# Fitting a minibinder to a Rap1a immunity protein domain

How does a binder grip a surface that is nearly bare in some places and bulky in others? That is the problem posed by the Rap1a immunity protein domain-containing protein from Parashewanella spongiae. At this site, glycines expose the backbone of a helix, phenylalanines project nearby, and charged residues lie around the edges.

Target sequence: MWKKALVATLAVASSTTSADFFDGNELVHRLNGGDANTSFSKGLAAGFIVGVYDTVGSKYCPPSNIYTGQLYLVVRKYLDANPEQLQSPASKLVEEAVAEAFPCDKPYK

Starting minibinder, 79 residues: QKEDFSFYQEKEIKKLNKEIRKLVKEFFKKKKIKDKEEKKIIMKAFFIPARFLIRNDMLSREEFLKFMRKELKKYVKKQ

Predicted complex (target, then binder):
Amino acid sequence: MWKKALVATLAVASSTTSADFFDGNELVHRLNGGDANTSFSKGLAAGFIVGVYDTVGSKYCPPSNIYTGQLYLVVRKYLDANPEQLQSPASKLVEEAVAEAFPCDKPYK
Amino acid sequence: QKEDFSFYQEKEIKKLNKEIRKLVKEFFKKKKIKDKEEKKIIMKAFFIPARFLIRNDMLSREEFLKFMRKELKKYVKKQ
Repeated sequence: MWKKALVATLAVASSTTSADFFDGNELVHRLNGGDANTSFSKGLAAGFIVGVYDTVGSKYCPPSNIYTGQLYLVVRKYLDANPEQLQSPASKLVEEAVAEAFPCDKPYK
Repeated sequence: QKEDFSFYQEKEIKKLNKEIRKLVKEFFKKKKIKDKEEKKIIMKAFFIPARFLIRNDMLSREEFLKFMRKELKKYVKKQ
């Protein structure tokens, strides 16, 4: 009887939730302005979106002078369309929104 | 007089940015956050609204820091 342990190298997706302030639910809530400290709360959500975009956006093909208001709308649309994913880290969802809106391999749209 | 408000606001933003940087660095230590991209995202999440809110006279520097400390405490206590 052969007991060979197949060493399946699992791509362990390291949880970065400790480093992420909020998930998609929290991001949506702050963008809607439902908190008591609305100015600060909206500002934090907007700054987070810009922060993610500045960090990962070069992997995708957005317009060279995208307006920040457009970026917020792109993210908002993605969150609204994907309520089943809102438990995911907000940074992941923001990147996915940018990837969906501005793919490099399908400019025909 | 527009220039006077702008100079005052930029001075307040400079002070606030120093304090934000200090609070965020302490937070990175407590949560043992080492990833450079993650640190950059968190830092910008506070710097960007700080500039906007001060320039538009929507919050004082002291009010911003009060809300920021409360926010950071919330995330330090998360498991």

Every structure and outcome here is computed rather than measured, with each swap judged from a prediction of the interface. Each candidate is built on the best design so far, the incumbent, and compared with it. Residues belong to the binder unless marked as the target's.

## L53T and M58F

L53 in helix 2 rests against target S39, which loop residue M58 only grazes. What happens with threonine at 53 and phenylalanine at 58?

Result: Predicted binding is weaker. T53 has no lasting target contact, F58 still only grazes the serine, and F46 loses target F40. Reduced packing may be responsible, but neither swap can be blamed alone.

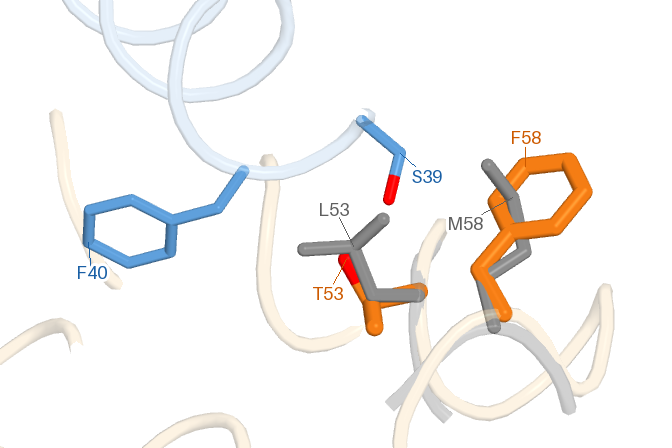
L53T and M58F beside target S39 and F40, with old side chains gray, new ones orange and target residues blue. In every panel, a dashed line is a polar contact in that particular model; a bond that most other predictions lack is treated as absent in the text.

## F64I

In helix 3, F64 lies against target F40. Can isoleucine do the same job?

Result: The candidate comes out behind in the prediction. I64 hardly reaches target F40, and contacts shift elsewhere, with L72 leaving target F21. Isoleucine, which branches close to the backbone, may have the wrong shape to span this gap.

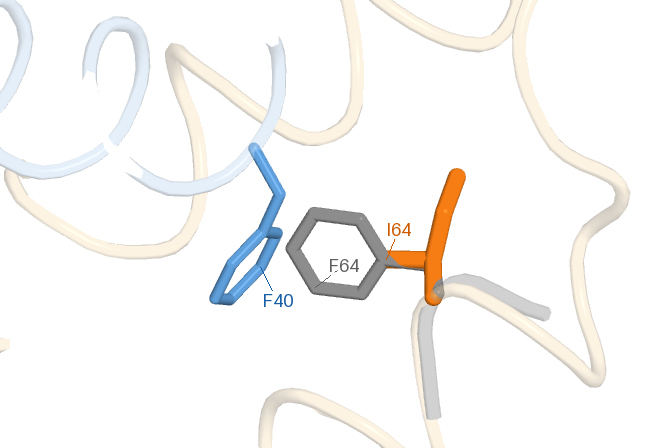
F64I beside target F40.

## K44E

K44 in helix 2 touches target G51 and forms a salt bridge with target D54. What does reversing its charge do?

Result: Predicted affinity increases, and K44E joins the incumbent. E44 touches the same two residues, but now places a negative charge beside the target's aspartate. These contacts do not explain the gain.

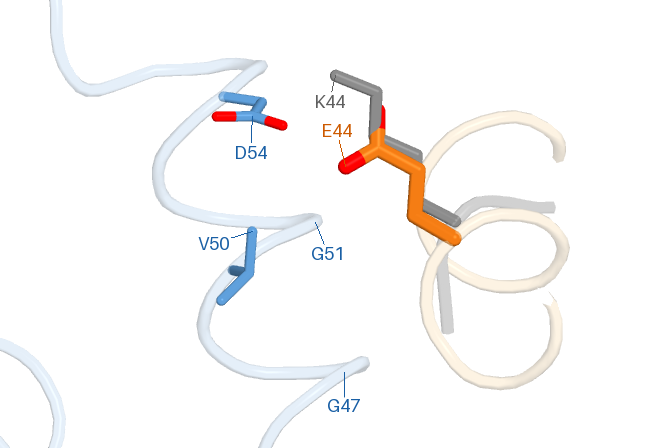
K44E with target G47, V50, G51 and D54.

## L59Q

L59, in the loop between helices 2 and 3, leans on target F40. How does glutamine, similar in size but polar, fare?

Result: Predicted binding is far weaker, and the binder can no longer be placed reliably on the target. A polar amide probably makes a poor partner for this aromatic ring.

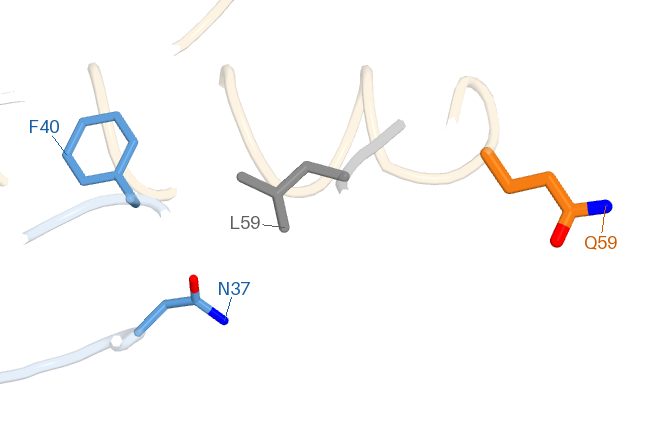
L59Q, laid onto the earlier design's pose, near target N37 and F40.

## A45Q and F67Y

A45 in helix 2 meets target F48, while F67 in helix 3 meets target N37 and F40. What if both become larger and more polar?

Result: This pair falls far behind in the prediction, leaving no trustworthy bound arrangement. Glutamine may crowd the target helix, or the tyrosine hydroxyl may be costly to bury; the two effects cannot be separated here.

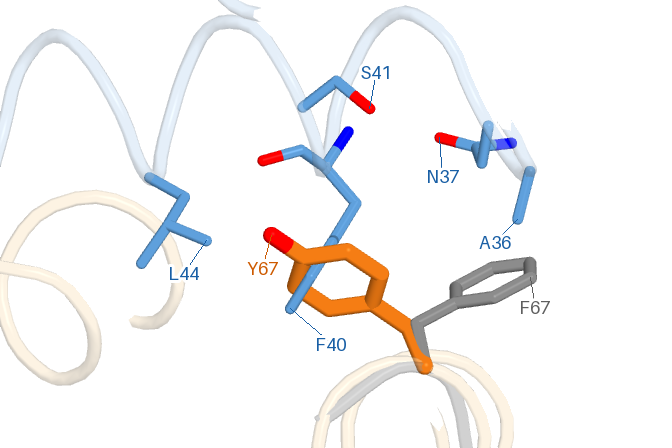
F67Y, laid onto the earlier design's pose, near target N37, F40 and L44.

## K40R and P49A

In helix 2, K40 touches target D54 and hydrogen-bonds to its backbone, while P49 sits on target G43. What follows from arginine and alanine in their places?

Result: Predicted binding is stronger, and both swaps are carried forward. R40 hydrogen-bonds to target T55, and A49 stays on target G43. Among other shifts, E38 gains a hydrogen bond to the backbone of target F21. Removing proline may steady the helix, and arginine offers more ways to donate hydrogen bonds, but neither swap is tested alone.

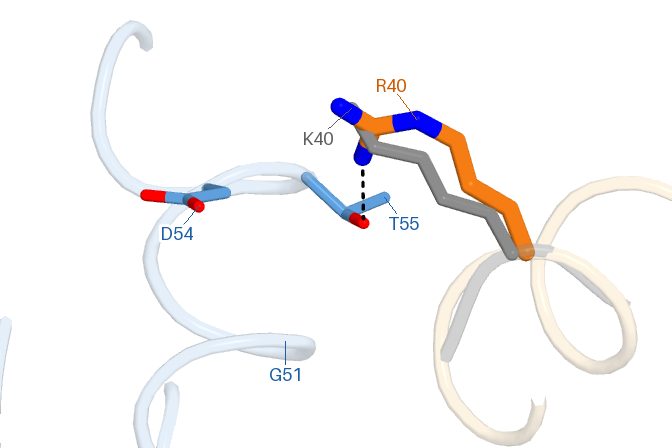
K40R with target G51, D54 and T55.

## Y75Q

Y75 in helix 3 lies against target D20 and F21. How does trading its ring for an amide turn out?

Result: The candidate comes out ahead in the prediction and becomes the incumbent. Q75 touches target F21 and hydrogen-bonds to its backbone, while E38 loses its own bond there. F27 and M68 regain target F21 and F40, respectively. The slimmer side chain may satisfy the target backbone while letting other residues settle closer.

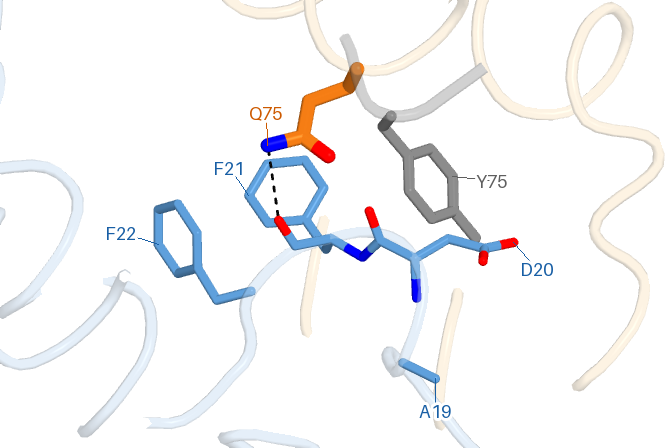
Y75Q beside target A19, D20, F21 and F22.

## L59M

Loop residue L59 still leans on target F40. What does flexible, nonpolar methionine do here?

Result: Predicted affinity is about the same, so leucine stays. M59 keeps the contact with target F40. Set beside the glutamine outcome, this suggests that nonpolar character matters more than exact shape at this position.

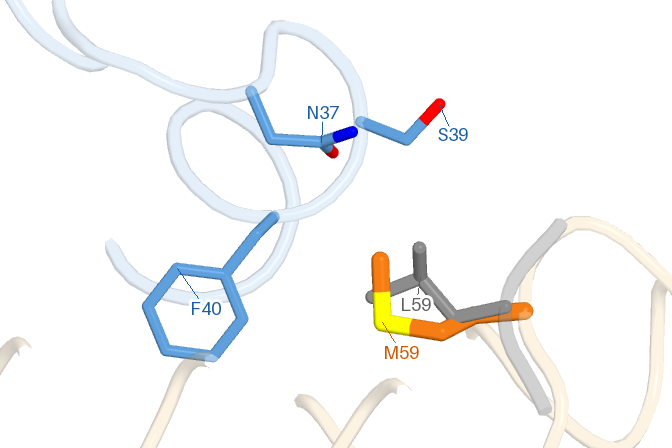
L59M near target N37, S39 and F40.

## E38M

E38 in helix 2 touches target S18 and hydrogen-bonds to its backbone. What if methionine replaces the acid?

Result: The prediction is essentially a tie, and the incumbent stands. M38 rests on target D20 instead, and K78 loses its hydrogen bond to that residue's backbone. Either these bonds contribute little, or the new packing offsets their loss.

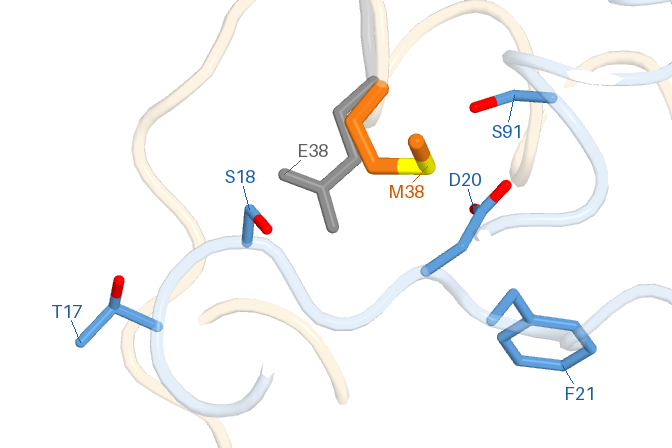
E38M with target S18, D20 and F21.

## I48V

I48 in helix 2 covers target G47 and V50. Does shortening it by one carbon matter?

Result: Predicted binding holds steady, and the swap is not kept. V48 covers the same residues, so the extra carbon appears dispensable.

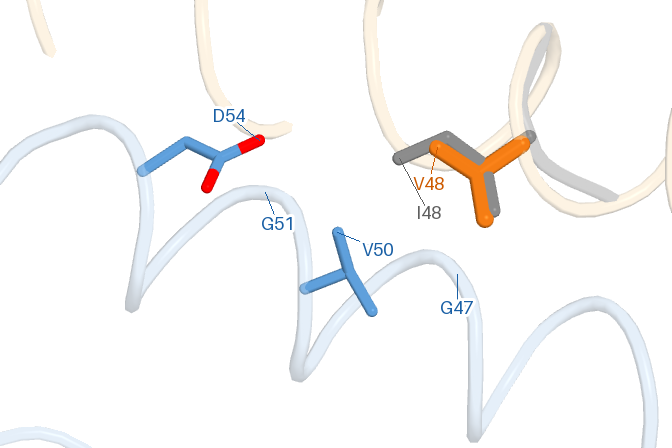
I48V with target G47, V50, G51 and D54.

## A45I

In the incumbent, A45 of helix 2 sits against target G47 and F48. How does a larger hydrophobic side chain fare?

Result: Predicted affinity decreases sharply. I45 keeps both contacts and adds target L44, but I41 loses target F48 and V52. The added bulk probably props the helices apart. Crowding would also fit the earlier candidate containing A45Q, without proving that swap responsible.

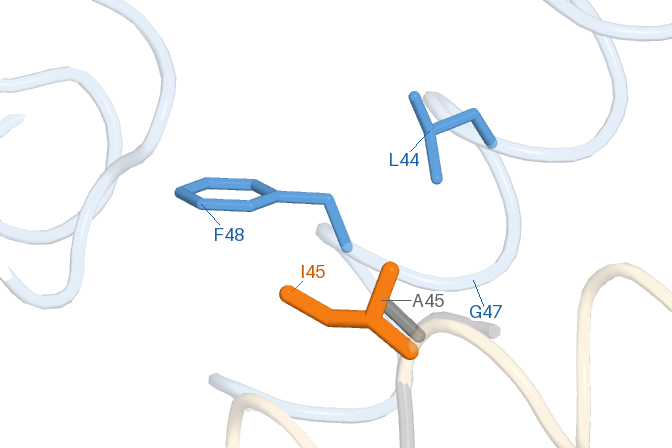
A45I against target L44, G47 and F48.

## E44A

E44 in helix 2 touches target G51 and the like-charged target D54. What happens when it is trimmed to alanine?

Result: The candidate draws level in the prediction, so E44 remains. A44 only brushes target G47 and G51. The earlier gain at this position may therefore owe more to losing lysine than to acquiring glutamate.

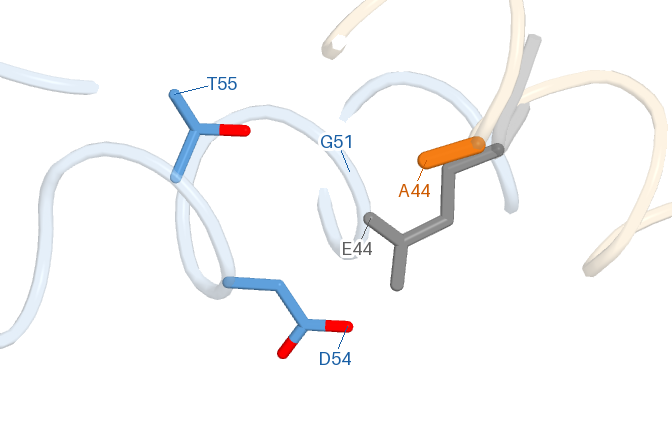
E44A near target G51, D54 and T55.

## E37Q and E38T

Early in helix 2, E37 touches target T55, and E38 hydrogen-bonds to the backbone of target S18. What does neutralizing both do?

Result: Predicted affinity hardly moves, and neither swap is adopted. Q37 keeps target T55, T38 only skims target S18, and R40 gains a hydrogen bond to target T55. Neither negative charge seems essential.

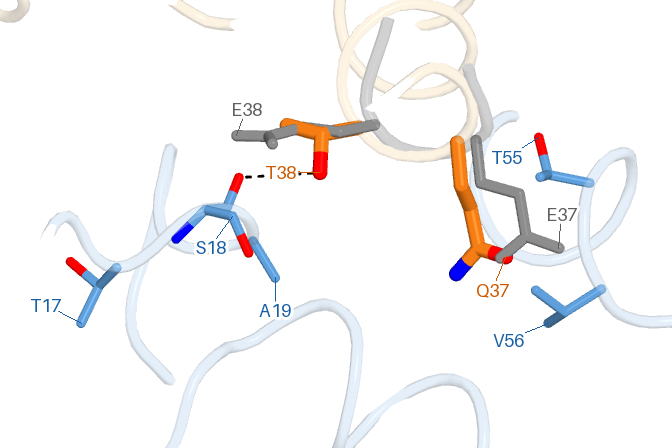
E37Q and E38T with target S18, A19, T55 and V56.

## K70E

K70 in helix 3 has no persistent contact with the target. Does reversing its charge register?

Result: Predicted binding is effectively unchanged, and lysine stays. E70 also finds no lasting partner on the target, which probably explains the indifference.

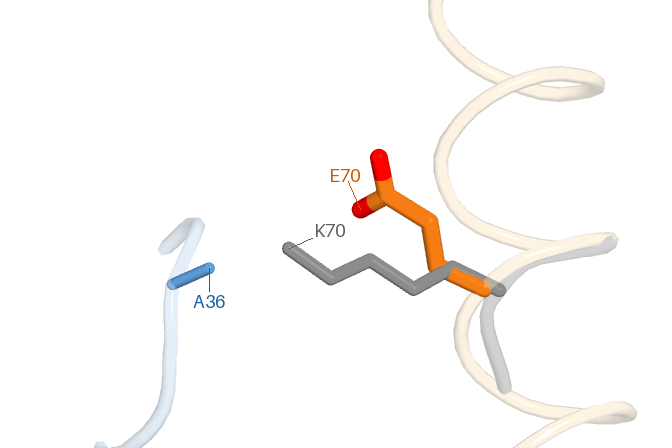
K70E with target A36.

## F64L

F64 in helix 3 still lies against target F40. How does leucine, an isomer of the isoleucine tried earlier, perform?

Result: It roughly matches the incumbent in the prediction and is not carried forward. L64 holds target F40, while A49 shifts from target G43 to target L44. An aromatic ring appears unnecessary, and leucine, branching farther from the backbone, may reach where isoleucine cannot.

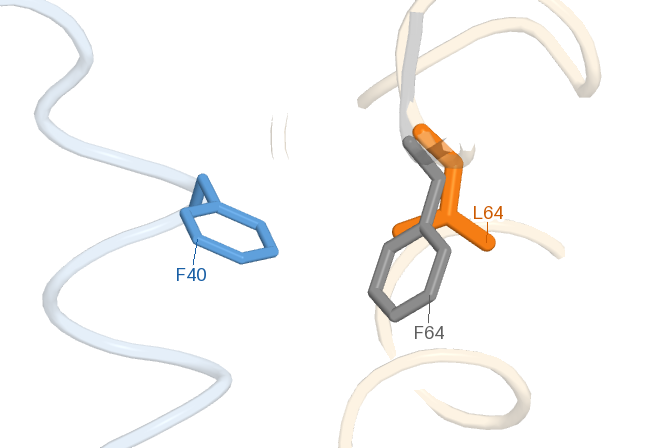
F64L beside target F40.

## F27Y and L53F

F27 in helix 1 meets target F21, and L53 in helix 2 meets target S39 and G43. What comes of adding a hydroxyl to one and making the other aromatic?

Result: There is little change in predicted affinity, and the incumbent stays. Y27 keeps its partner, and F53 adds target F40. However, A49, M58 and L59 lose contacts, so the new ring may simply take over its neighbors' packing.

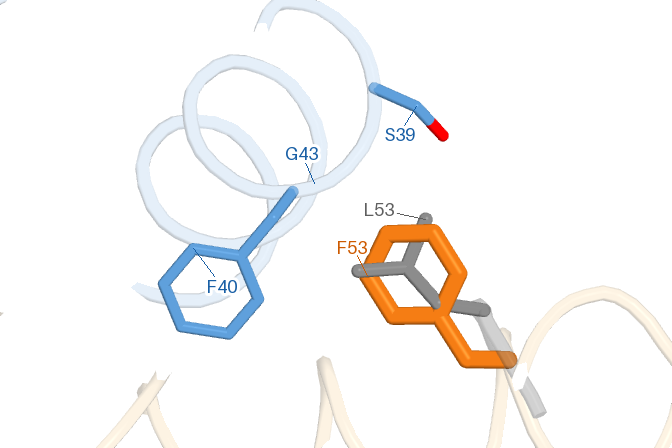
L53F with target S39, F40 and G43.

## I41F and E44Y

In helix 2, I41 touches target F48, G51, V52 and T55, while E44 touches target G51 and D54. What do two aromatic rings bring?

Result: Predicted binding stays about level, and both swaps are set aside. F41 trades target T55 for target S91, and Y44 makes only glancing contact. Position 41 appears to have room for a ring, at least in this pairing.

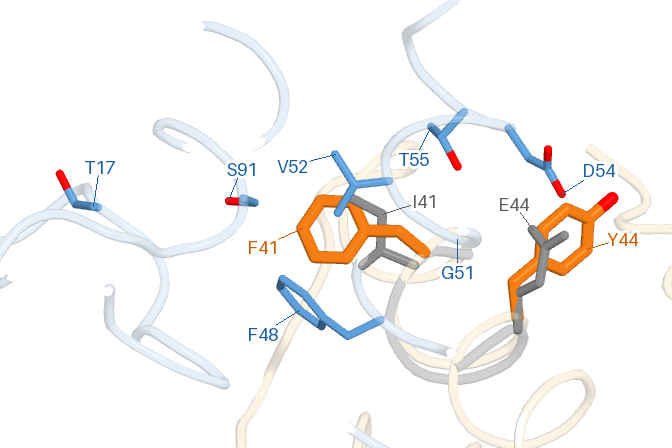
I41F and E44Y with target F48, G51, V52, D54 and S91.

## R40E

R40 in helix 2 rests on target T55 and hydrogen-bonds to the backbone of target D54. What does the opposite charge do?

Result: The prediction scarcely separates the two designs, so arginine stays. E40 loses the hydrogen bond and only grazes target T55, suggesting that these contacts contribute little. This hints that P49A mattered more in the earlier pair, but does not establish it.

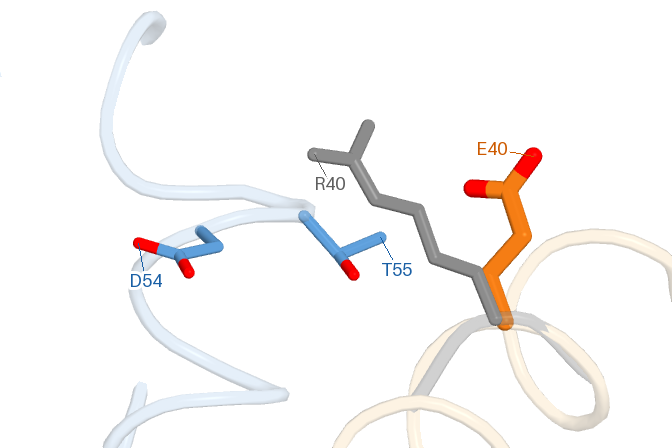
R40E beside target D54 and T55.

## The design with K40R, K44E, P49A and Y75Q

The best design is the incumbent established by Y75Q, which also carries K40R, K44E and P49A. Its predicted binding is far stronger than that of the starting design, and its interface is modelled with confidence.

Final sequence: QKEDFSFYQEKEIKKLNKEIRKLVKEFFKKKKIKDKEEKRIIMEAFFIAARFLIRNDMLSREEFLKFMRKELKKQVKKQ

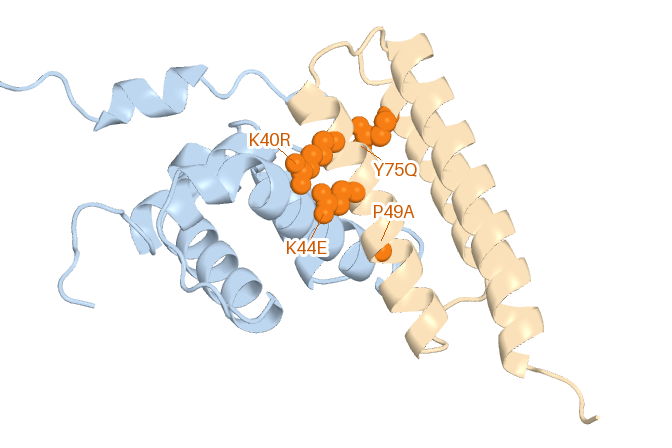
The whole final complex, with the target pale blue, the binder pale orange and side chains that differ from the start as orange spheres.

What, then, does this target want? The predictions favor a close, nonpolar fit between binder helix 2 and the strip formed by target G43, G47 and G51. That means small alanine at 45, flanked by hydrophobic side chains at 41 and 48. Alanine at 49 and a sizable nonpolar residue at 53 also suit this face, though the evidence for both comes from paired swaps.

Around target F40, the predictions favor a hydrophobic cluster: leucine or methionine at 59 and phenylalanine or leucine at 64, alongside F67 and M68. Target F21 is met by F27, I42 and F46, with glutamine preferred over tyrosine at 75, where it hydrogen-bonds to the target backbone.

Charge appears less decisive at 37, 38, 40 and 70, and the modelled salt bridges from E71, K74 and K78 remain untested. The predictions argue against bulk at 45, a polar amide at 59, isoleucine at 64, and lysine at 44, despite the salt bridge that lysine forms.